The target is a probable chorismate pyruvate-lyase from Pasteurellaceae.

Target sequence: MLDMVKKYRTLLQSAVWQQGATALSSPERDWLLGEQSLTAKLKQHCNLFQVELLQQGWQNELFGNESAVLSADETYWLREVFLYGDQQRWIFARTVIPAQLCQQFPQLLALGNKPLGEFLFEQKFARGKLEWSKMGDLAARRSVFTVQDSGLLVCELFLDDFGYLS

Starting minibinder sequence: SKPKDIVLKKIEDVMEEVYNAVDPKHREEFLKKLKPIYDFGLEELGKIVDFFDEDSEEYLEELEFLYQIVEELFELALIEFRSYLKRQQ

Here is the predicted structure of the unmutated complex.
Amino acid sequence: MLDMVKKYRTLLQSAVWQQGATALSSPERDWLLGEQSLTAKLKQHCNLFQVELLQQGWQNELFGNESAVLSADETYWLREVFLYGDQQRWIFARTVIPAQLCQQFPQLLALGNKPLGEFLFEQKFARGKLEWSKMGDLAARRSVFTVQDSGLLVCELFLDDFGYLS
Amino acid sequence: SKPKDIVLKKIEDVMEEVYNAVDPKHREEFLKKLKPIYDFGLEELGKIVDFFDEDSEEYLEELEFLYQIVEELFELALIEFRSYLKRQQ
Repeated sequence: MLDMVKKYRTLLQSAVWQQGATALSSPERDWLLGEQSLTAKLKQHCNLFQVELLQQGWQNELFGNESAVLSADETYWLREVFLYGDQQRWIFARTVIPAQLCQQFPQLLALGNKPLGEFLFEQKFARGKLEWSKMGDLAARRSVFTVQDSGLLVCELFLDDFGYLS
Repeated sequence: SKPKDIVLKKIEDVMEEVYNAVDPKHREEFLKKLKPIYDFGLEELGKIVDFFDEDSEEYLEELEFLYQIVEELFELALIEFRSYLKRQQ
């Protein structure tokens, strides 16, 4: 369990993010560049959707590719989860939220096992441009969600048991 | 003890914990940063008490969410204040 989480973090830390659909297959375009909330889409593809909280807390340092797309702040709220469809581990999700945005939306600090995507949709955050990365057999996507000139980063790594990318 | 009193006590304990984590000579200034967070916690606690039935599962959930939020806001205040102190040197 912990070894796999460390592997997923390492993959995301080293990820090279790209835009555009040309290099992607039809299923990859559908899942990596789809405008629908990933949480909502995952629920449509399973009978039981579950969230497992792996860690959350204040972190002062980001991955280099994360600091490149977020505004500087004193610290960030980091949240990492697994998303499950029908008891299969489908997604490793990593969310980075500048502290100033947590002060504006304190509920972000108490999501626990609740899906982040539902909160962002309900609060009408605007999704920025979707980026993707391929890392061996795995693929990931990310985007910055914004409200009132502030943004948080959501990154979603599609895991081996997720069968819809091919 | 009633769940609201337990949560209030926990909020006060965390506030005291972060207060004591700062050098005594800076505590009066730091307290000025902590007070708005405490006031937010009391205000939100009052709303939960007024809105939810004490017998409901939702009441207990809202109390726990409030404590989690307030705890992390106190920790953030400590992080920010330590950074502020470094800039004063």

All structures and outcomes described here are computed predictions, and none has been tested experimentally.

The binder bearing Phe65→Trp + Leu76→Ile is predicted to greatly underperform the template, meaning the best design so far, here the starting one. In the template's third helix, Phe65 rests against target Lys114, and Leu76 against target Trp58, Ala99 and Gln103. The variant cannot be placed reliably on the target. A larger ring at 65 or altered branching at 76 could spoil the fit, but their effects cannot be separated.

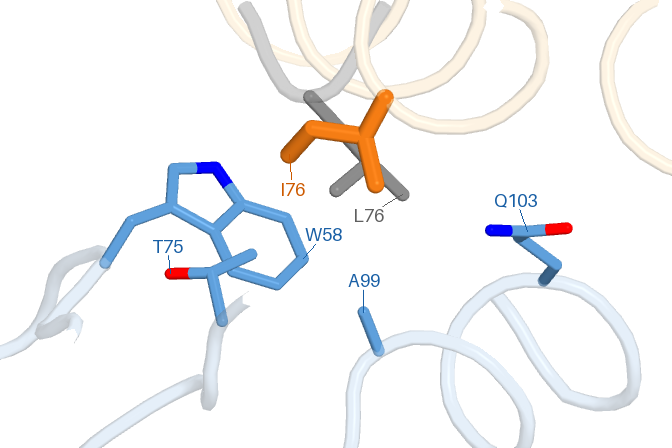
Leu76→Ile near target Trp58, Thr75, Ala99 and Gln103, with the old side chain gray, the new one orange and target residues blue. These views use one predicted model apiece and draw its polar contacts as dashes; the description keeps to bonds found in a majority of the models.

In the Leu76→Glu + Ser83→Asp variant, the binder's predicted hold on the target is far weaker, and no dependable binding mode emerges. Glu76 would bring charge into the largely nonpolar site that leucine fills, while Asp83 would face target Glu74, the hydrogen-bond partner of Ser83. Either charge burial or repulsion could be responsible.

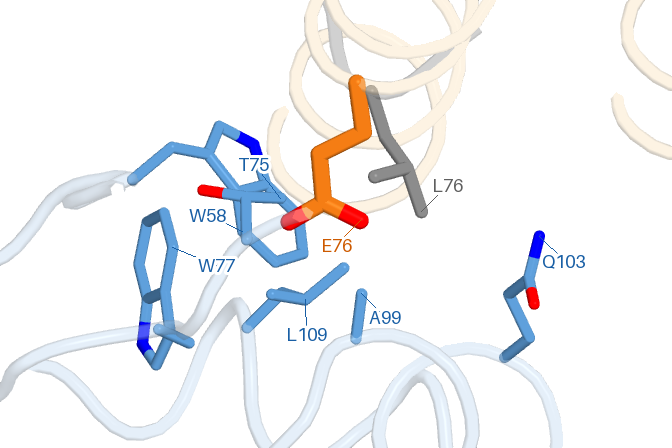
Leu76→Glu, overlaid on the template's pose, near target Trp58, Ala99 and Gln103.

When the binder is modified through Ser83→Lys, its predicted affinity falls sharply. Ser83, near the end of the third helix, hydrogen-bonds to target Glu74, whereas the variant's placement is uncertain. Lysine might be expected to suit an acidic neighbour, so the contacts do not explain the loss.

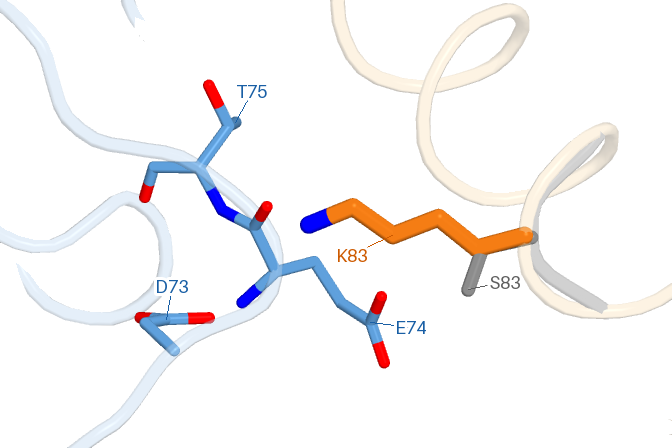
Ser83→Lys, overlaid on the template's pose, near target Asp73, Glu74 and Thr75.

Assessed for binding, the Ile79→Lys + Arg87→Lys variant is predicted to bind much less strongly than the template. Binder Ile79 lies against target Trp58 and Thr75, and binder Arg87 forms a salt bridge with target Glu74. The variant yields no trustworthy arrangement. It may suffer from losing a hydrophobic side chain at 79, from the shorter reach of lysine at 87, or from both.

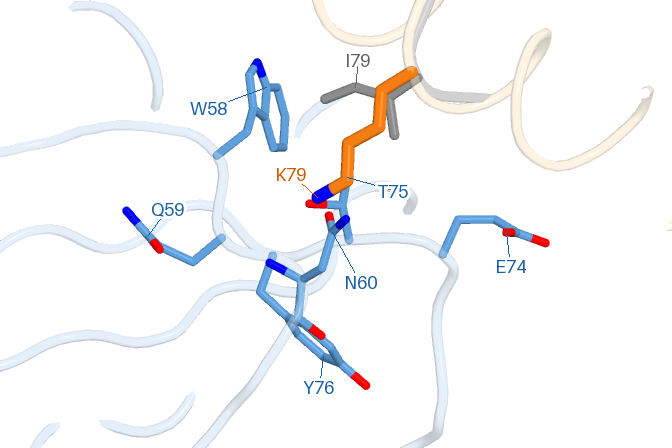
Ile79→Lys, overlaid on the template's pose, near target Trp58, Asn60 and Thr75.

As for Gln68→Trp + Glu80→Ser, the binder ends up with far worse predicted binding. Gln68 only grazes target Ala110, while Trp68 packs against it and hydrogen-bonds to the backbone of target Leu109. Glu80 lies against target Glu74 and near the like-charged Asp73, while Ser80 hydrogen-bonds to Glu74. Elsewhere, binder Phe40 gains contact with target Pro106, and binder Glu72 loses its packing against target Leu109. These mostly favorable-looking changes do not account for the outcome.

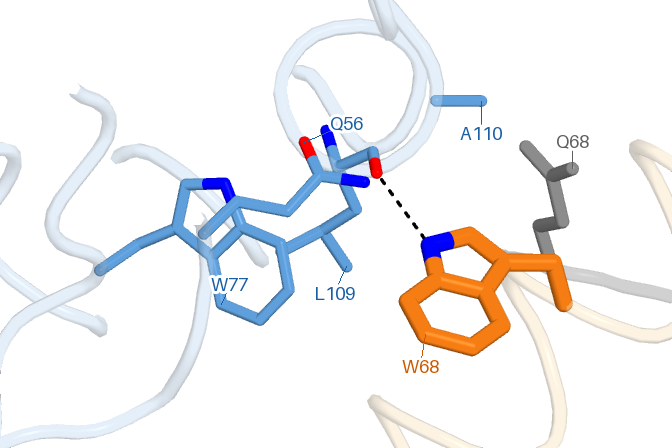
Gln68→Trp near target Gln56, Trp77, Leu109 and Ala110.

The binder bearing Glu72→Ser is predicted to outperform the template, and the replacement is carried forward. Ser72 gives up the glutamate's side-chain hydrogen bond to target Trp58 but keeps the backbone one, along with packing against target Trp77 and Leu109. Binder Phe40 now meets target Pro106, and binder Glu80 loses its contacts with target Asp73 and Glu74. A neutral polar side chain probably costs less to bury among these hydrophobic residues than a carboxylate does.

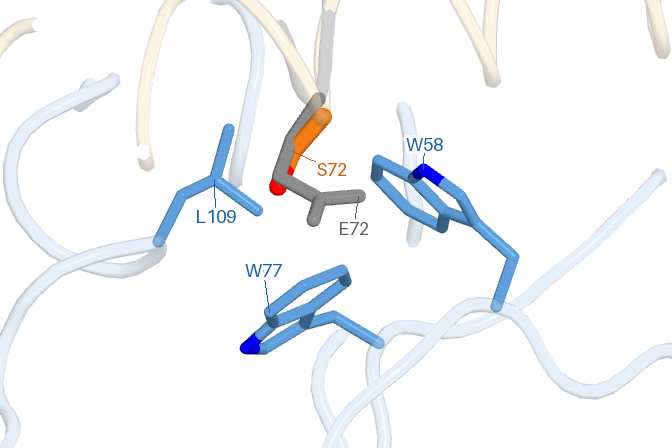
Glu72→Ser near target Trp58, Trp77 and Leu109.

In the Phe65→Ala variant, the binder's modelled hold on the target is stronger, and this variant becomes the template. Phe65 packs against target Ala110 and Lys114, whereas Ala65 only brushes Ala110. Binder Glu80 also comes close to the like-charged target Glu74. Neither change obviously explains a gain, although removing the ring may let the helix settle more comfortably.

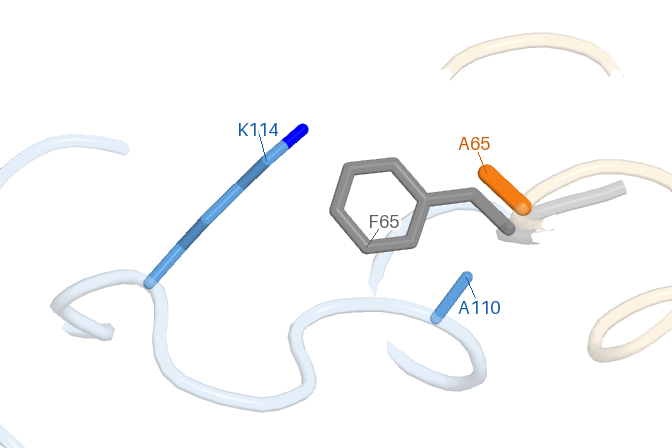
Phe65→Ala near target Ala110 and Lys114.

When the binder is modified through Ile79→Phe, its computed affinity falls. The ring keeps the isoleucine's contacts with target Trp58 and Thr75 and extends to Gln59 and Asn60. Binder Leu76 and Glu80 also gain contact with Thr75, but binder Ser83 loses its hydrogen bond to target Glu74. The extra bulk may shift this end of the helix, so broader contact need not mean a better fit.

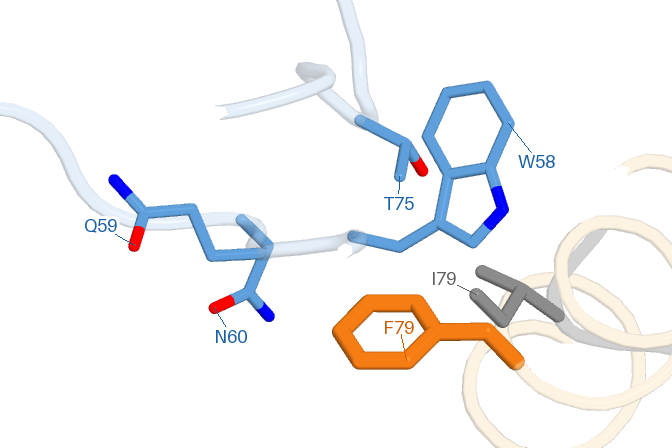
Ile79→Phe near target Trp58, Gln59, Asn60 and Thr75.

Assessed for binding, the Ile69→Ala variant is expected to bind less strongly than the template. Ile69 sits against Pro106 and Ala110 in a target helix, while alanine scarcely reaches these residues or Leu109. A new salt bridge from binder Glu62 to target Lys114 and a hydrogen bond from binder Glu80 to target Gln103 apparently fail to offset the lost hydrophobic packing.

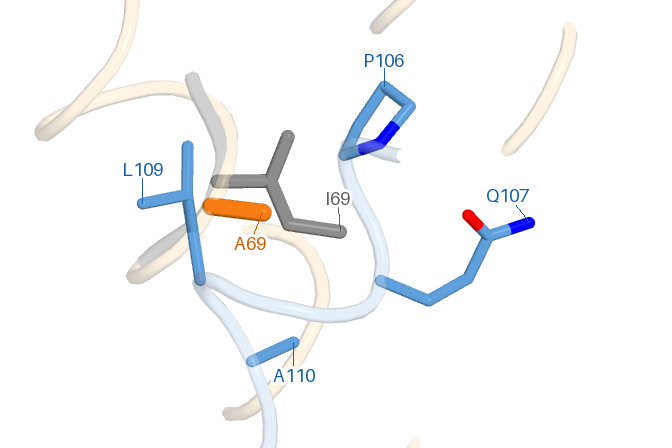
Ile69→Ala near target Pro106, Gln107, Leu109 and Ala110.

As for Gln68→Asn + Leu76→His, the binder is predicted to end up binding far worse. Asn68 loses the glutamine's marginal contact with target Leu109 and Ala110. His76 stays against target Trp58 and Ala99 but exchanges Gln103 for Thr75. Binder Ile79 and Ser83 also lose their respective contacts with target Thr75 and Glu74. A polar ring may suit the leucine's site poorly, though neither replacement is tested alone.

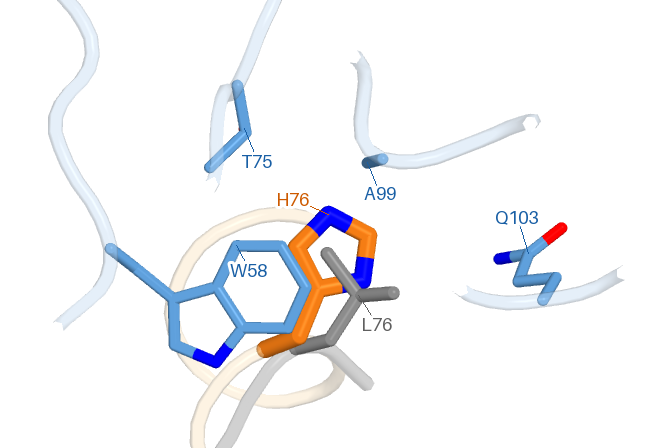
Leu76→His near target Trp58, Thr75, Ala99 and Gln103.

The binder bearing Phe40→Tyr is predicted to perform much like the template, which is retained. From the binder's second helix, either ring rests against target Pro106. The added hydroxyl makes no new contact with the target, consistent with the ring providing the interaction.

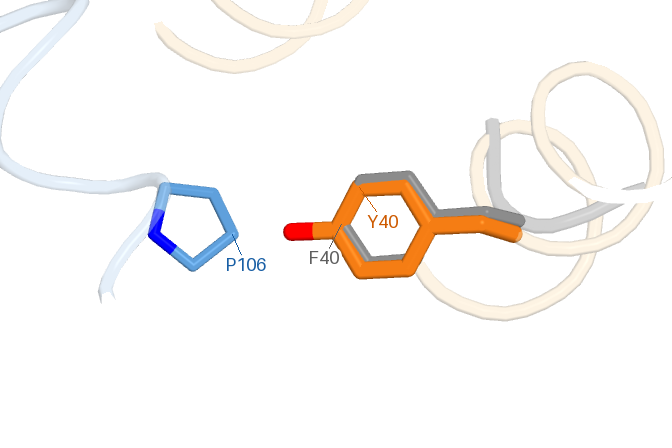
Phe40→Tyr near target Pro106.

In the Ser72→Asn variant, the binder's computed hold on the target is essentially unchanged, and the template keeps serine. Asn72 preserves the backbone hydrogen bond to target Trp58 and the packing against Trp77 and Leu109, and adds a hydrogen bond to the Leu109 backbone. Binder Glu75 gains contact with target Trp58, while binder Ile79 leaves target Thr75 and binder Glu80 leaves target Glu74. The site seems to accept either small, neutral polar residue.

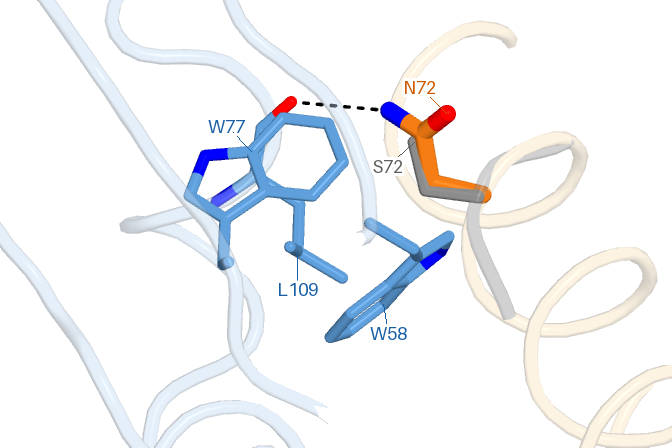
Ser72→Asn near target Trp58, Trp77 and Leu109.

When the binder is modified through Ala65→Phe + Gln68→Met, its predicted affinity falls. Both positions go from glancing contact to packing, Phe65 against target Ala110 and Lys114, and Met68 against Ala110. Binder Glu80 is no longer close to target Glu74. The decline agrees with the earlier preference for alanine at 65, but the methionine's own contribution is unresolved.

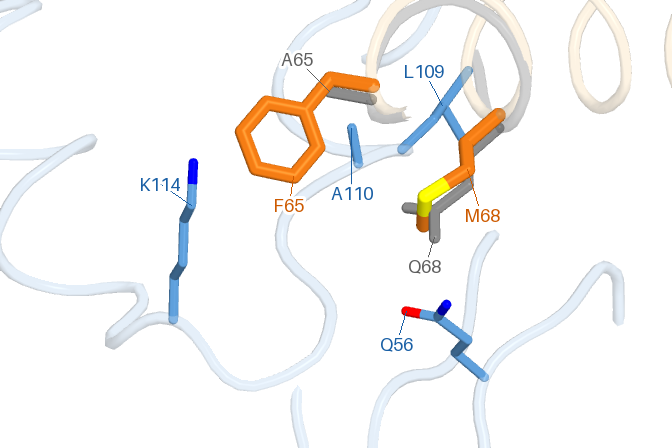
Ala65→Phe + Gln68→Met near target Gln56, Leu109, Ala110 and Lys114.

Assessed for binding, the Ser72→Leu + Leu73→Gln variant is predicted to bind far less strongly than the template. Binder Ser72 contacts target Trp58, Trp77 and Leu109, and binder Leu73 also leans on Leu109, whereas the variant has no well-defined position on the target. Leucine may crowd the site at 72, or glutamine may weaken the nonpolar contact at 73.

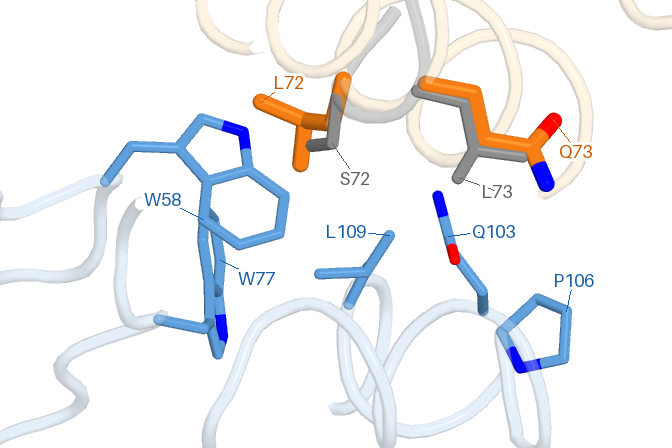
Ser72→Leu + Leu73→Gln, overlaid on the template's pose, near target Trp58, Trp77, Pro106 and Leu109.

As for Phe40→Tyr + Ser83→Lys, the binder ends up with better predicted binding, and both replacements are kept. Tyr40 remains against target Pro106, while Lys83 trades the serine's hydrogen bond to target Glu74 for bonds to the target loop residues Asn60 and Thr75. Thr75 also gains packing from binder Leu76 and a hydrogen bond from binder Glu80. Target Glu74 loses both its proximity to Glu80 and its salt bridge with binder Arg87.

Because Phe40→Tyr alone makes little difference on this template, the gain probably depends on Lys83, perhaps together with Tyr40. The same lysine is strongly unfavorable in the starting design, so its value appears to depend on the rest of the binder.

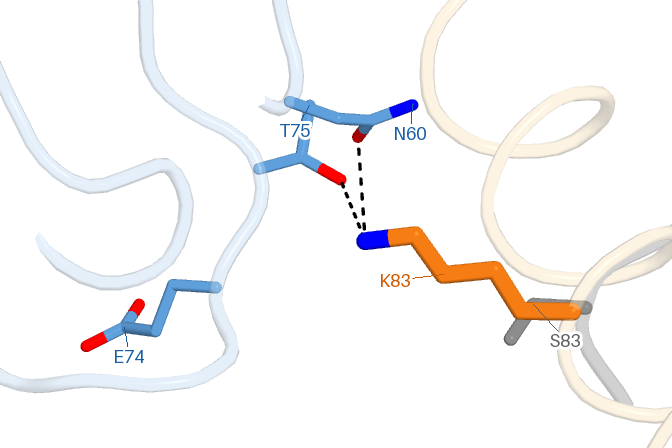
Ser83→Lys near target Asn60, Glu74 and Thr75.

The best design overall carries Phe40→Tyr + Phe65→Ala + Glu72→Ser + Ser83→Lys. It is predicted to bind far better than the starting design, and its interface is modelled with confidence.

Final sequence: SKPKDIVLKKIEDVMEEVYNAVDPKHREEFLKKLKPIYDYGLEELGKIVDFFDEDSEEYLEELEALYQIVESLFELALIEFRKYLKRQQ

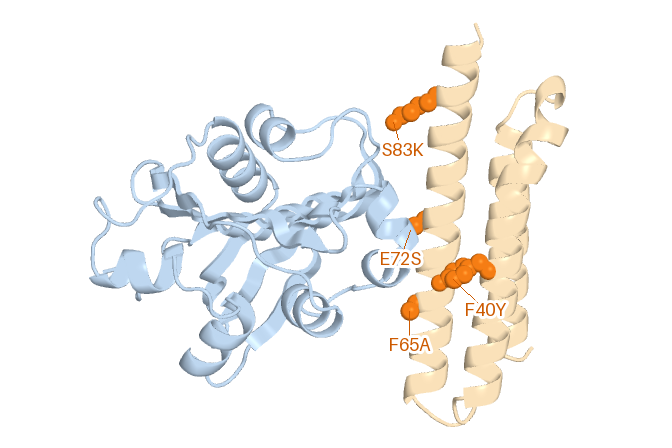
The whole final complex, with the target pale blue, the binder pale orange and the side chains that differ from the start as orange spheres.

Against this target, the predictions favor a binder whose third helix presents medium-sized aliphatic side chains: Ile69 against target Pro106 and Ala110, Leu73 against target Leu109, Leu76 against target Trp58, Thr75, Ala99 and Gln103, and Ile79 against target Trp58. Within this stripe, they favor a small, neutral polar residue at binder position 72, serine or asparagine, with the backbone hydrogen bond to target Trp58 intact. At the binder's edges, alanine is preferred to phenylalanine at 65, and either phenylalanine or tyrosine serves at 40. With the other final replacements present, lysine is favored at 83, where it reaches target Asn60 and joins binder Glu80 in hydrogen-bonding to target Thr75.

The predictions argue against glutamate at binder position 72, alanine at 69 and phenylalanine at 79. Every variant that alters Gln68, Leu73 or Leu76 also fares worse, as do those carrying Leu72, Lys79, Asp83 or Lys87, although this evidence comes only from paired replacements. Adding bulk simply to gain contact is not favored on this surface.